The target was a transport-associated OB type 2 domain-containing protein from Nitrobacteraceae, and the sequence used may represent only one of its domains. The binding site spanned a largely hydrophobic set of β-strands and the loops around them.

The target sequence was: MLTAIGYRLFHEEGSPGAADVTAVLPKGAKIMAAAVAGDRLVVTLDVGGMTEIHTFDAHTLKPAGRLRFSWEP

The starting binder was a nanobody (VHH) of 126 residues: QVQLQESGGGLVAAGGSLRLSCAASGNFFILLDAGWYRQAPGKERELVASISRSGSTNYADSVKGRFTISRDNAKNTVYLAMASLKPEDTAVYYCAAGILVLENDDEPRLTLKVYWGQGTQVTVSS

Predicted structure:
Amino acid sequence: MLTAIGYRLFHEEGSPGAADVTAVLPKGAKIMAAAVAGDRLVVTLDVGGMTEIHTFDAHTLKPAGRLRFSWEP
Amino acid sequence: QVQLQESGGGLVAAGGSLRLSCAASGNFFILLDAGWYRQAPGKERELVASISRSGSTNYADSVKGRFTISRDNAKNTVYLAMASLKPEDTAVYYCAAGILVLENDDEPRLTLKVYWGQGTQVTVSS
């Protein structure tokens, strides 16, 4: 069974708005790693020397979450 | 540059088998959902089979039970095993995939779009 998102990707003829999606990342970020788990894209960024984890819907690139690590005071 | 390259097409007698491969190559990308389309002369392109990154599959009614789509994520390759081939399966077969490209240059970004191969001819003779 294809998920509704996967079905859309290969069932609808190439709509320009659905075919090309770009997610712009924070200025100065470096992509350190990326992985897909189920419907989630998990991206590890280095932003100014600090690690951030951003998540996106893997088929639409809509932001889903953000985790930022910092030192305790 | 990310590219898709099909292989494995050719001429085969009715009742025979072929295995198509679609290899993705390039820098810093993730191959998401993928599928095979075909287009016979004078006809509209049609979806034959699709596979999600996790392995969920879907098939056109005309090929169910005869064709099997599979993938090897470590090799970024998608396969179509075609058995019990009929003359009506004659077409150019195209690989298509959603590909996420990861860019670290001046403006770091994630780009998702559909990529297509150039096609491979399958001809099934009576």

All structures and binding changes described here were predicted by a computational model, and none was measured. Residues are numbered sequentially along each chain, without an antibody numbering scheme.

In the starting complex, the binder's CDR3 ran alongside the target chain, with Pro108, Leu110, Leu112 and Val114 forming backbone hydrogen bonds to target Leu25, Ala23, Val21 and Ala19, respectively. From CDR1, Phe28 and Ile30 covered a patch made of target Ile31, Ala34 and Val36, while binder Asp33 and Tyr37 lay against target Phe10. Each mutant was made from the best design at that point, termed the parent, and was compared with it.

The I30S+S50R mutant was less likely to bind than the starting design, by the model. In CDR1, the small, polar Ser30 had no lasting contact where isoleucine had covered target Ala34 and Val36. In CDR2, Ser50 had only grazed the target, whereas Arg50 rested against its Tyr7 and Phe10. Elsewhere, binder Phe29 reached target Ala34, and binder Pro108 gained target Ile31 but lost its packing and hydrogen bond with target Leu25. The new contacts apparently did not repay the loss of hydrophobic cover and backbone pairing, and the parent was kept.

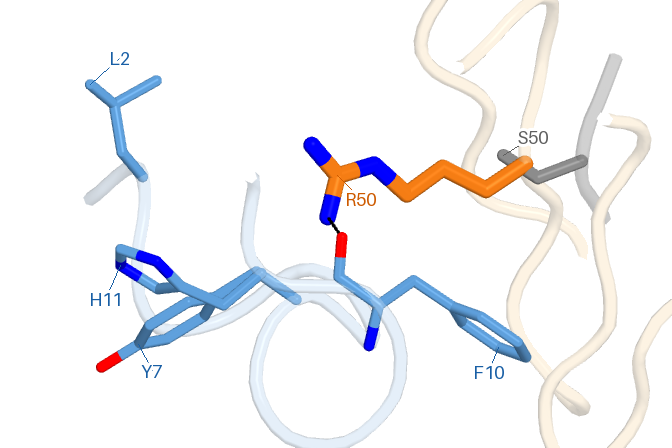
The S50R replacement is shown with target Leu2, Tyr7, Phe10 and His11, with the old side chain in gray, the new one in orange and target residues in blue. Here and below, any dashes link polar atoms that lie close in one sampled model; a bond that most other predictions lack is treated as absent in the text.

G35H+L112A was computed to be strongly unfavorable. Leu112 in CDR3 had packed against target His59 and Leu61, which alanine would probably be too short to reach. Gly35 in CDR1 lay at the edge of target Phe10, where a histidine ring might not fit. The mutant could not be placed reliably on the target, so both explanations were inferred from the parent.

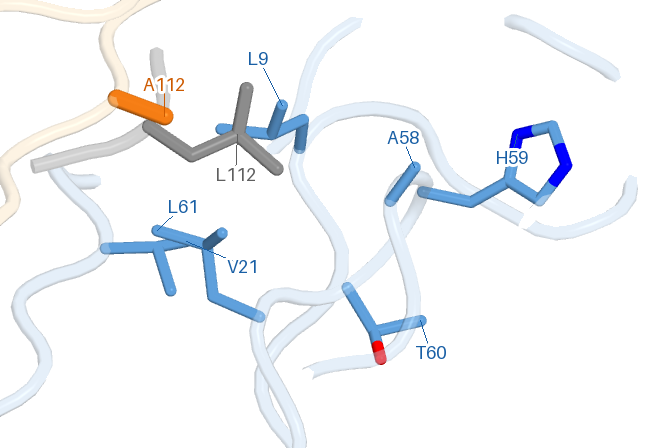
The L112A replacement is shown with target Val21, His59 and Leu61.

I30L+L112D was expected to be a much weaker binder, and it too lacked a dependable structure. Leucine preserved the hydrophobic character of CDR1 position 30, whereas aspartate put a charge where binder Leu112 had met target His59 and Leu61. The cost of stripping water from a carboxylate made L112D the likelier cause, although it was not tested alone.

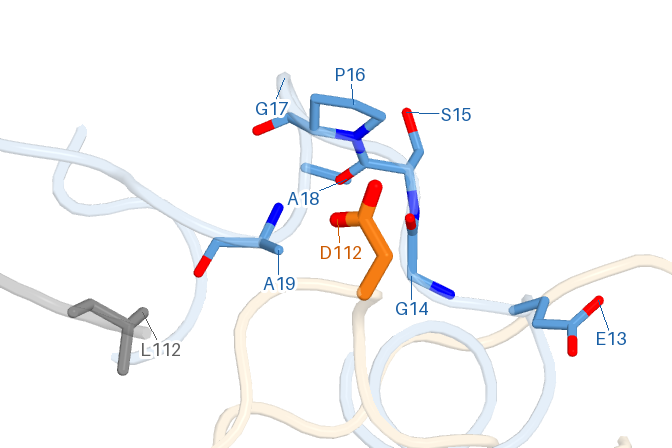
The L112D replacement is laid onto the parent's pose, with target residues Glu13 to Ala19 drawn.

By the model, S50T+P108Y was far less likely to bind. Threonine added only a methyl group at a marginal CDR2 contact. Pro108, however, had fitted against target Leu25 and Ala29 while pairing with the backbone of the former. A bulky tyrosine lacking proline's conformational restraint may have disturbed this part of CDR3, but no trustworthy complex was available to confirm it.

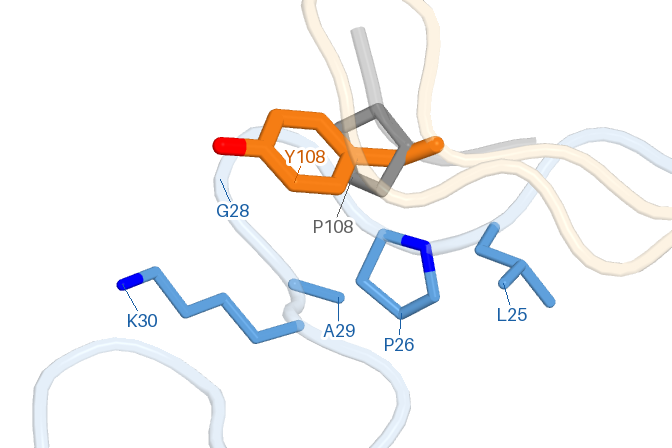
The P108Y replacement is shown with target Leu25, Pro26 and Ala29.

The R109G+L110W pair was computed to be highly unfavorable, and its binding mode was unresolved. In the parent's CDR3, Arg109 lay over target Thr22, and Leu110 sat among target Ala23, Leu25 and Phe56. Tryptophan may have been too large for that hollow, and glycine may have loosened a segment that needed to stay extended for backbone pairing.

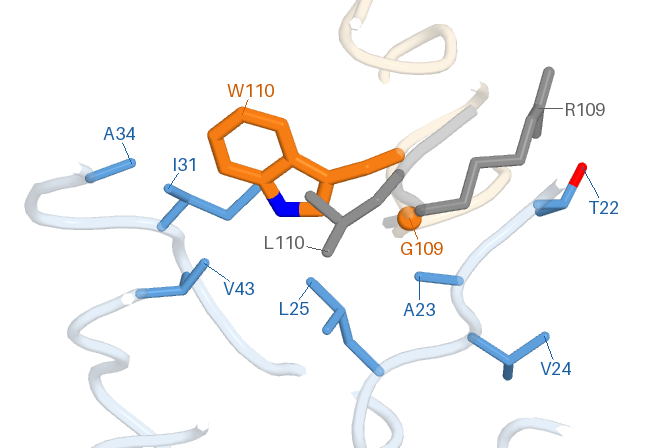
The R109G+L110W replacements are shown with target Thr22, Ala23, Leu25 and Val43.

I30K+V114P was expected to bind much more weakly. Lysine brought a charge to the CDR1 position facing the nonpolar target residues Ala34 and Val36. Val114 in CDR3 had touched target Leu9 and paired with the backbone of target Ala19, and proline, having no amide hydrogen, is poorly suited to such pairing. Either replacement could have been responsible, and the model gave no reliable arrangement to distinguish them.

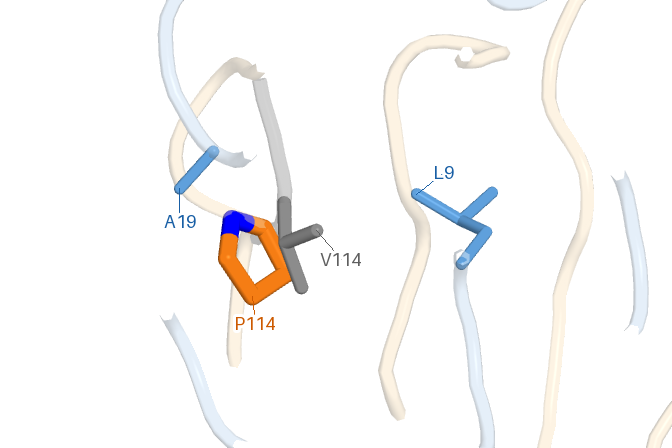
The V114P replacement is laid onto the parent's pose beside target Leu9 and Ala19.

The CDR1 mutant I30R+D33G was computed to be unfavorable. Its position on the target was uncertain, but the parent suggested that arginine was a poor match for target Ala34 and Val36. Glycine also removed the side chain with which binder Asp33 had contacted target Phe10, and may have made the loop more flexible.

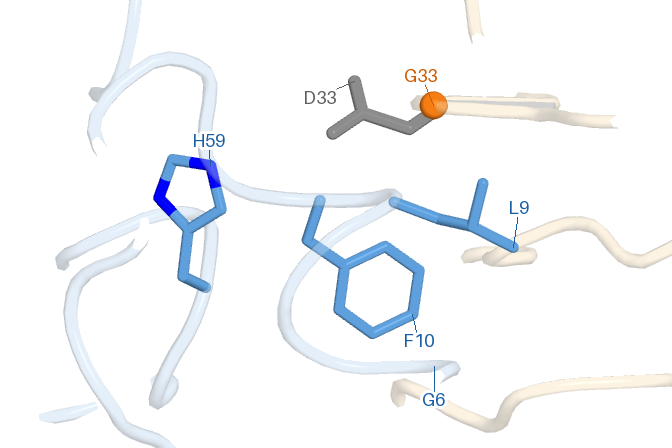
The D33G replacement is shown with target Gly6, Leu9, Phe10 and His59.

L102V+T111V, within CDR3, was less likely to bind according to the model. Leu102 had reached target Ile31, whereas Thr111 only skimmed target Val21, Thr22 and Leu61. Since valine resembles threonine in shape, the shortening at position 102 was a plausible cause, though no well-defined complex was obtained.

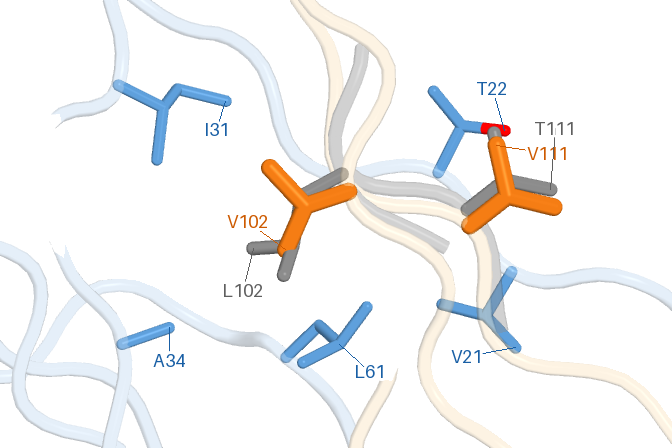
The L102V+T111V replacements are shown with target Val21, Thr22, Ile31 and Leu61.

The single replacement G35K was computed to be unfavorable, again without a dependable structure. Gly35 in CDR1 had made only glancing contact with target Phe10. Taken with the earlier histidine mutant, this result suggested that glycine was useful for the room it left around the target's aromatic ring.

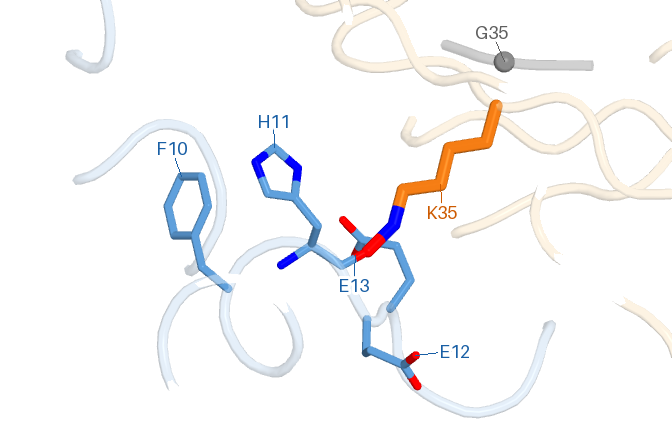
The G35K replacement is shown with target Phe10, His11, Glu12 and Glu13.

S56Q+L112Y was expected to be a weaker binder. Ser56 in CDR2 had formed a hydrogen bond to the backbone of target Met1, which the longer glutamine might not reproduce. Tyrosine may have fitted less well than leucine against target His59 and Leu61, although the complex could not be modelled with confidence. Small, charged and aromatic residues at position 112 had now all accompanied losses, always alongside another replacement. The starting design remained the parent.

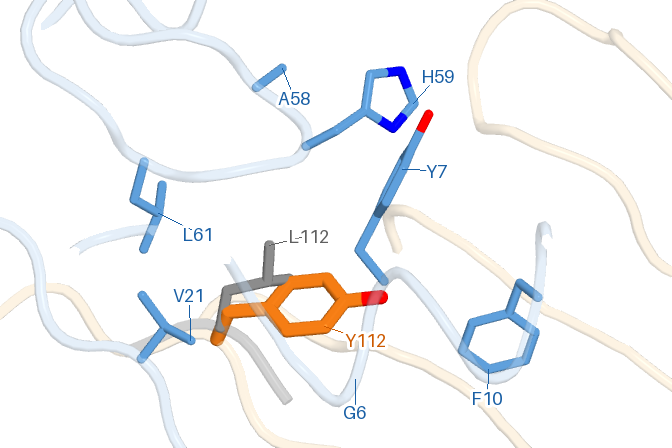
The L112Y replacement is shown with target Val21, Ala58, His59 and Leu61.

F28M+L100I was more likely to bind, by the model. Met28 in CDR1 kept the contact that phenylalanine had made with target Ile31. Ile100 in CDR3 stayed on target Leu41 but no longer reached target Leu61, and binder Ile30 extended its packing to target Ala35. Reshaping these side chains while keeping them hydrophobic may have let the loops settle better on the strands. Neither could be credited separately, and both passed into the new parent.

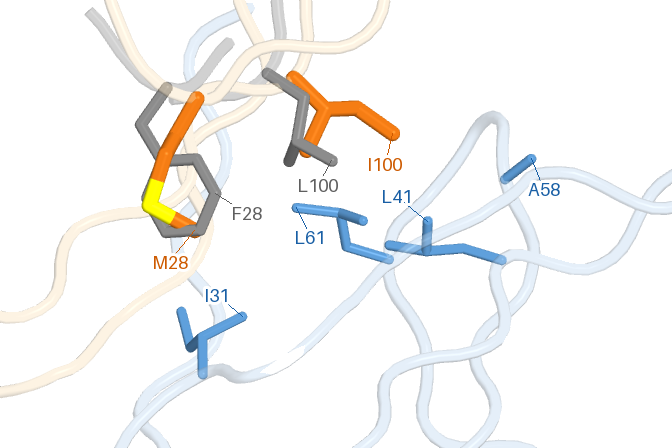
The F28M+L100I replacements are shown with target Ile31, Leu41, Ala58 and Leu61.

L32F was computed to be unfavorable and was not retained. Leu32 in CDR1 had only brushed target Val36 and Ala58, whereas phenylalanine packed against target Ala58 and His59. At the same time, binder Leu102 lost its contact with target Ile31. The larger ring may therefore have gained local packing at the expense of the fit of neighboring CDR3.

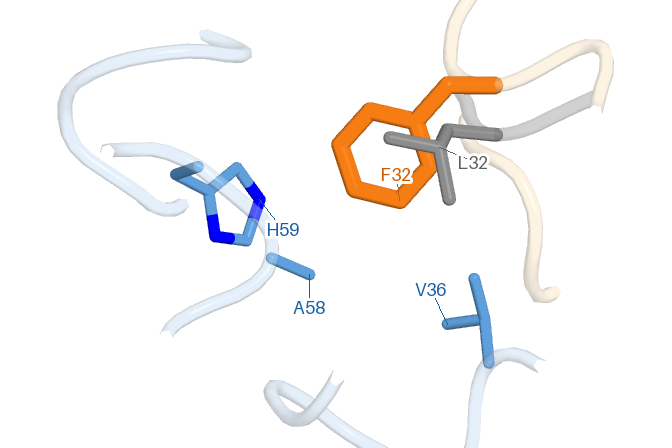
The L32F replacement is shown with target Val36, Ala58 and His59.

The CDR3 pair N104T+T111G was computed to be roughly neutral. Thr104 still touched target Ile31, but lacked asparagine's hydrogen bond to that residue's backbone and its contact with target Lys30. Gly111 was as peripheral as threonine had been. Binder Lys113 left target Asp20, while binder Leu32 gained target Val36 and binder Asp33 formed a hydrogen bond to the backbone of target Leu9. Gains and losses seemed to cancel, and the parent was unchanged.

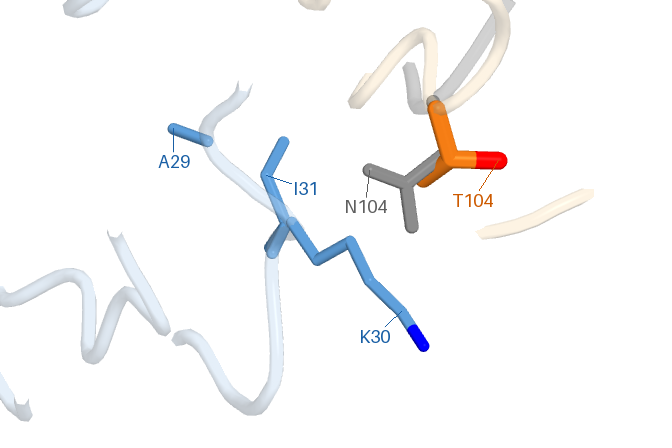
The N104T replacement is shown with target Ala29, Lys30 and Ile31.

I100L+K113S, also in CDR3, was expected to be a weaker binder. The restored Leu100 regained target Leu61, Ser113 formed a hydrogen bond to target Asp20 in place of lysine's packing, and binder Thr111 also met that aspartate. These contacts did not explain the decline. Isoleucine may have suited position 100 better, or a positive charge near target Asp20 may have mattered. The parent kept Ile100 and Lys113.

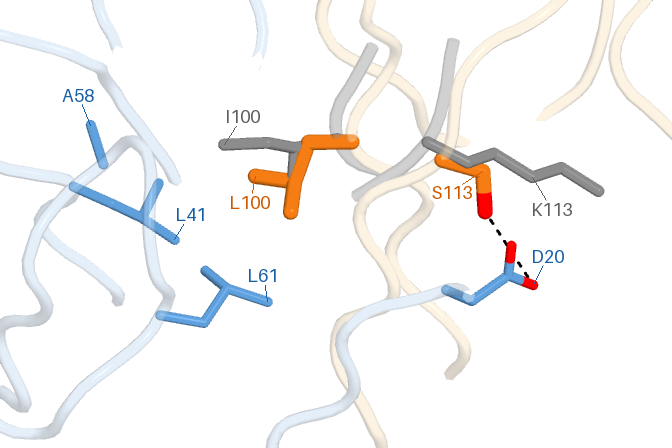
The I100L+K113S replacements are shown with target Asp20, Leu41 and Leu61.

R53Y+V114D was expected to be a stronger binder and became the parent. In CDR2, Tyr53 lay against target Val36 as arginine had, and an uncharged ring plausibly suited that nonpolar residue better. In CDR3, Asp114 kept valine's contact with target Leu9 and added target Ile5. Binder Leu102 lost target Ile31, indicating that this contact was not indispensable. The contributions of the two replacements could not be separated.

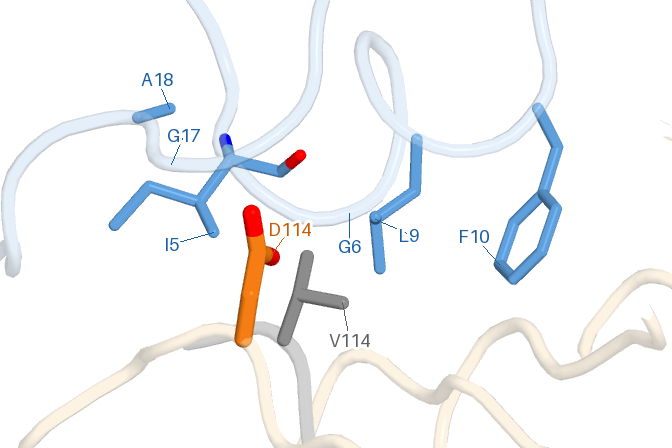
The V114D replacement is shown with target Ile5, Gly6, Leu9 and Phe10.

G98T was computed to be favorable and was carried forward. Near the base of CDR3, Gly98 had lightly touched target Gly6 and Leu9, and threonine made similarly faint contact with target Arg8, Leu9 and Phe10. The clearer changes lay elsewhere: binder Asp114 formed a salt bridge with target Arg8, binder Leu112 packed against the same arginine, and binder Asp33 reached target His59. Threonine thus appeared to act indirectly, perhaps by stiffening CDR3 or by repositioning the target loop.

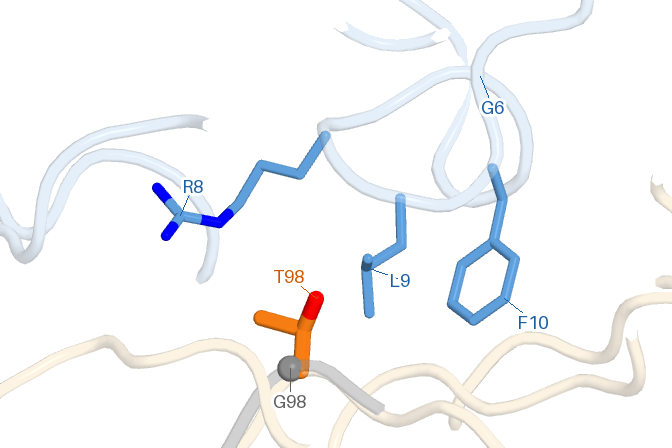
The G98T replacement is shown with target Gly6, Arg8, Leu9 and Phe10.

S50L+D114M was far less likely to bind, by the model, and was discarded. Ser50 in CDR2 had by now come to rest on target Phe10, but leucine held no stable contact there. Met114 could not form the salt bridge with target Arg8 and only grazed target Leu9. Binder Asp33, Leu112 and Trp116 also lost their respective contacts with target His59, Arg8 and Leu9. Loss of the charge pair, crowding at position 50, or both may have loosened this side of the interface.

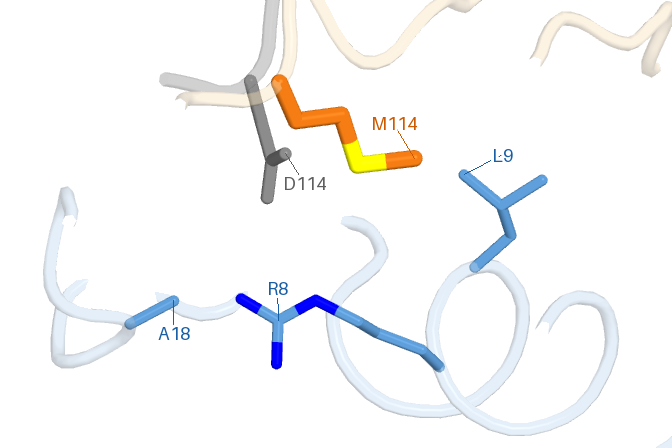
The D114M replacement is shown with target Arg8, Leu9 and Ala18.

The best design overall was F28M+R53Y+G98T+L100I+V114D. It was expected to be a much stronger binder than the starting nanobody, and its interface was predicted with confidence.

Its sequence was: QVQLQESGGGLVAAGGSLRLSCAASGNMFILLDAGWYRQAPGKERELVASISYSGSTNYADSVKGRFTISRDNAKNTVYLAMASLKPEDTAVYYCAATIIVLENDDEPRLTLKDYWGQGTQVTVSS

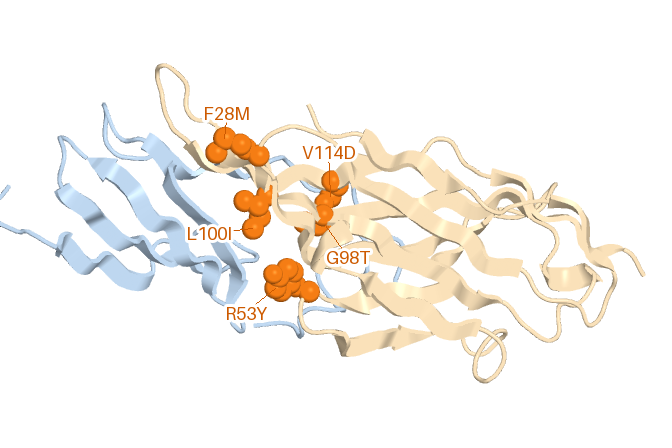
The final complex is shown with the target in pale blue, the binder in pale orange and the side chains that differ from the start as orange spheres.

Taken together, the predictions favored a binder whose CDR3 paired with the backbone of target Val21, Ala23 and Leu25 and presented closely fitting nonpolar side chains. Binder Pro108 lay on target Leu25 and Ala29, Leu110 reached target Val43 and Phe56, and Leu112 met target Arg8, His59 and Leu61. The target surface formed by Ile31, Ala34 to Val36 and Leu41 was best served by hydrophobic or aromatic residues, here binder Met28, Ile30, Leu32, Tyr53, Ile100 and Leu102. Around target Arg8 to Phe10, the preferred combination was an acidic residue at binder position 114, threonine at 98 and small residues at 35 and 50, with binder Asp33 and Tyr37 against the target's phenylalanine.

The predictions directly disfavored lysine at binder position 35 and phenylalanine at 32. Less certainly, because the replacements came in pairs, they argued against polar or charged residues at 30, aromatic bulk at 108 or 110, departures from leucine at 112, and proline or methionine at 114. Added contacts were not enough to improve predicted binding, and the gains came where side chains were adjusted around a preserved Pro108, Leu110 and Leu112 core.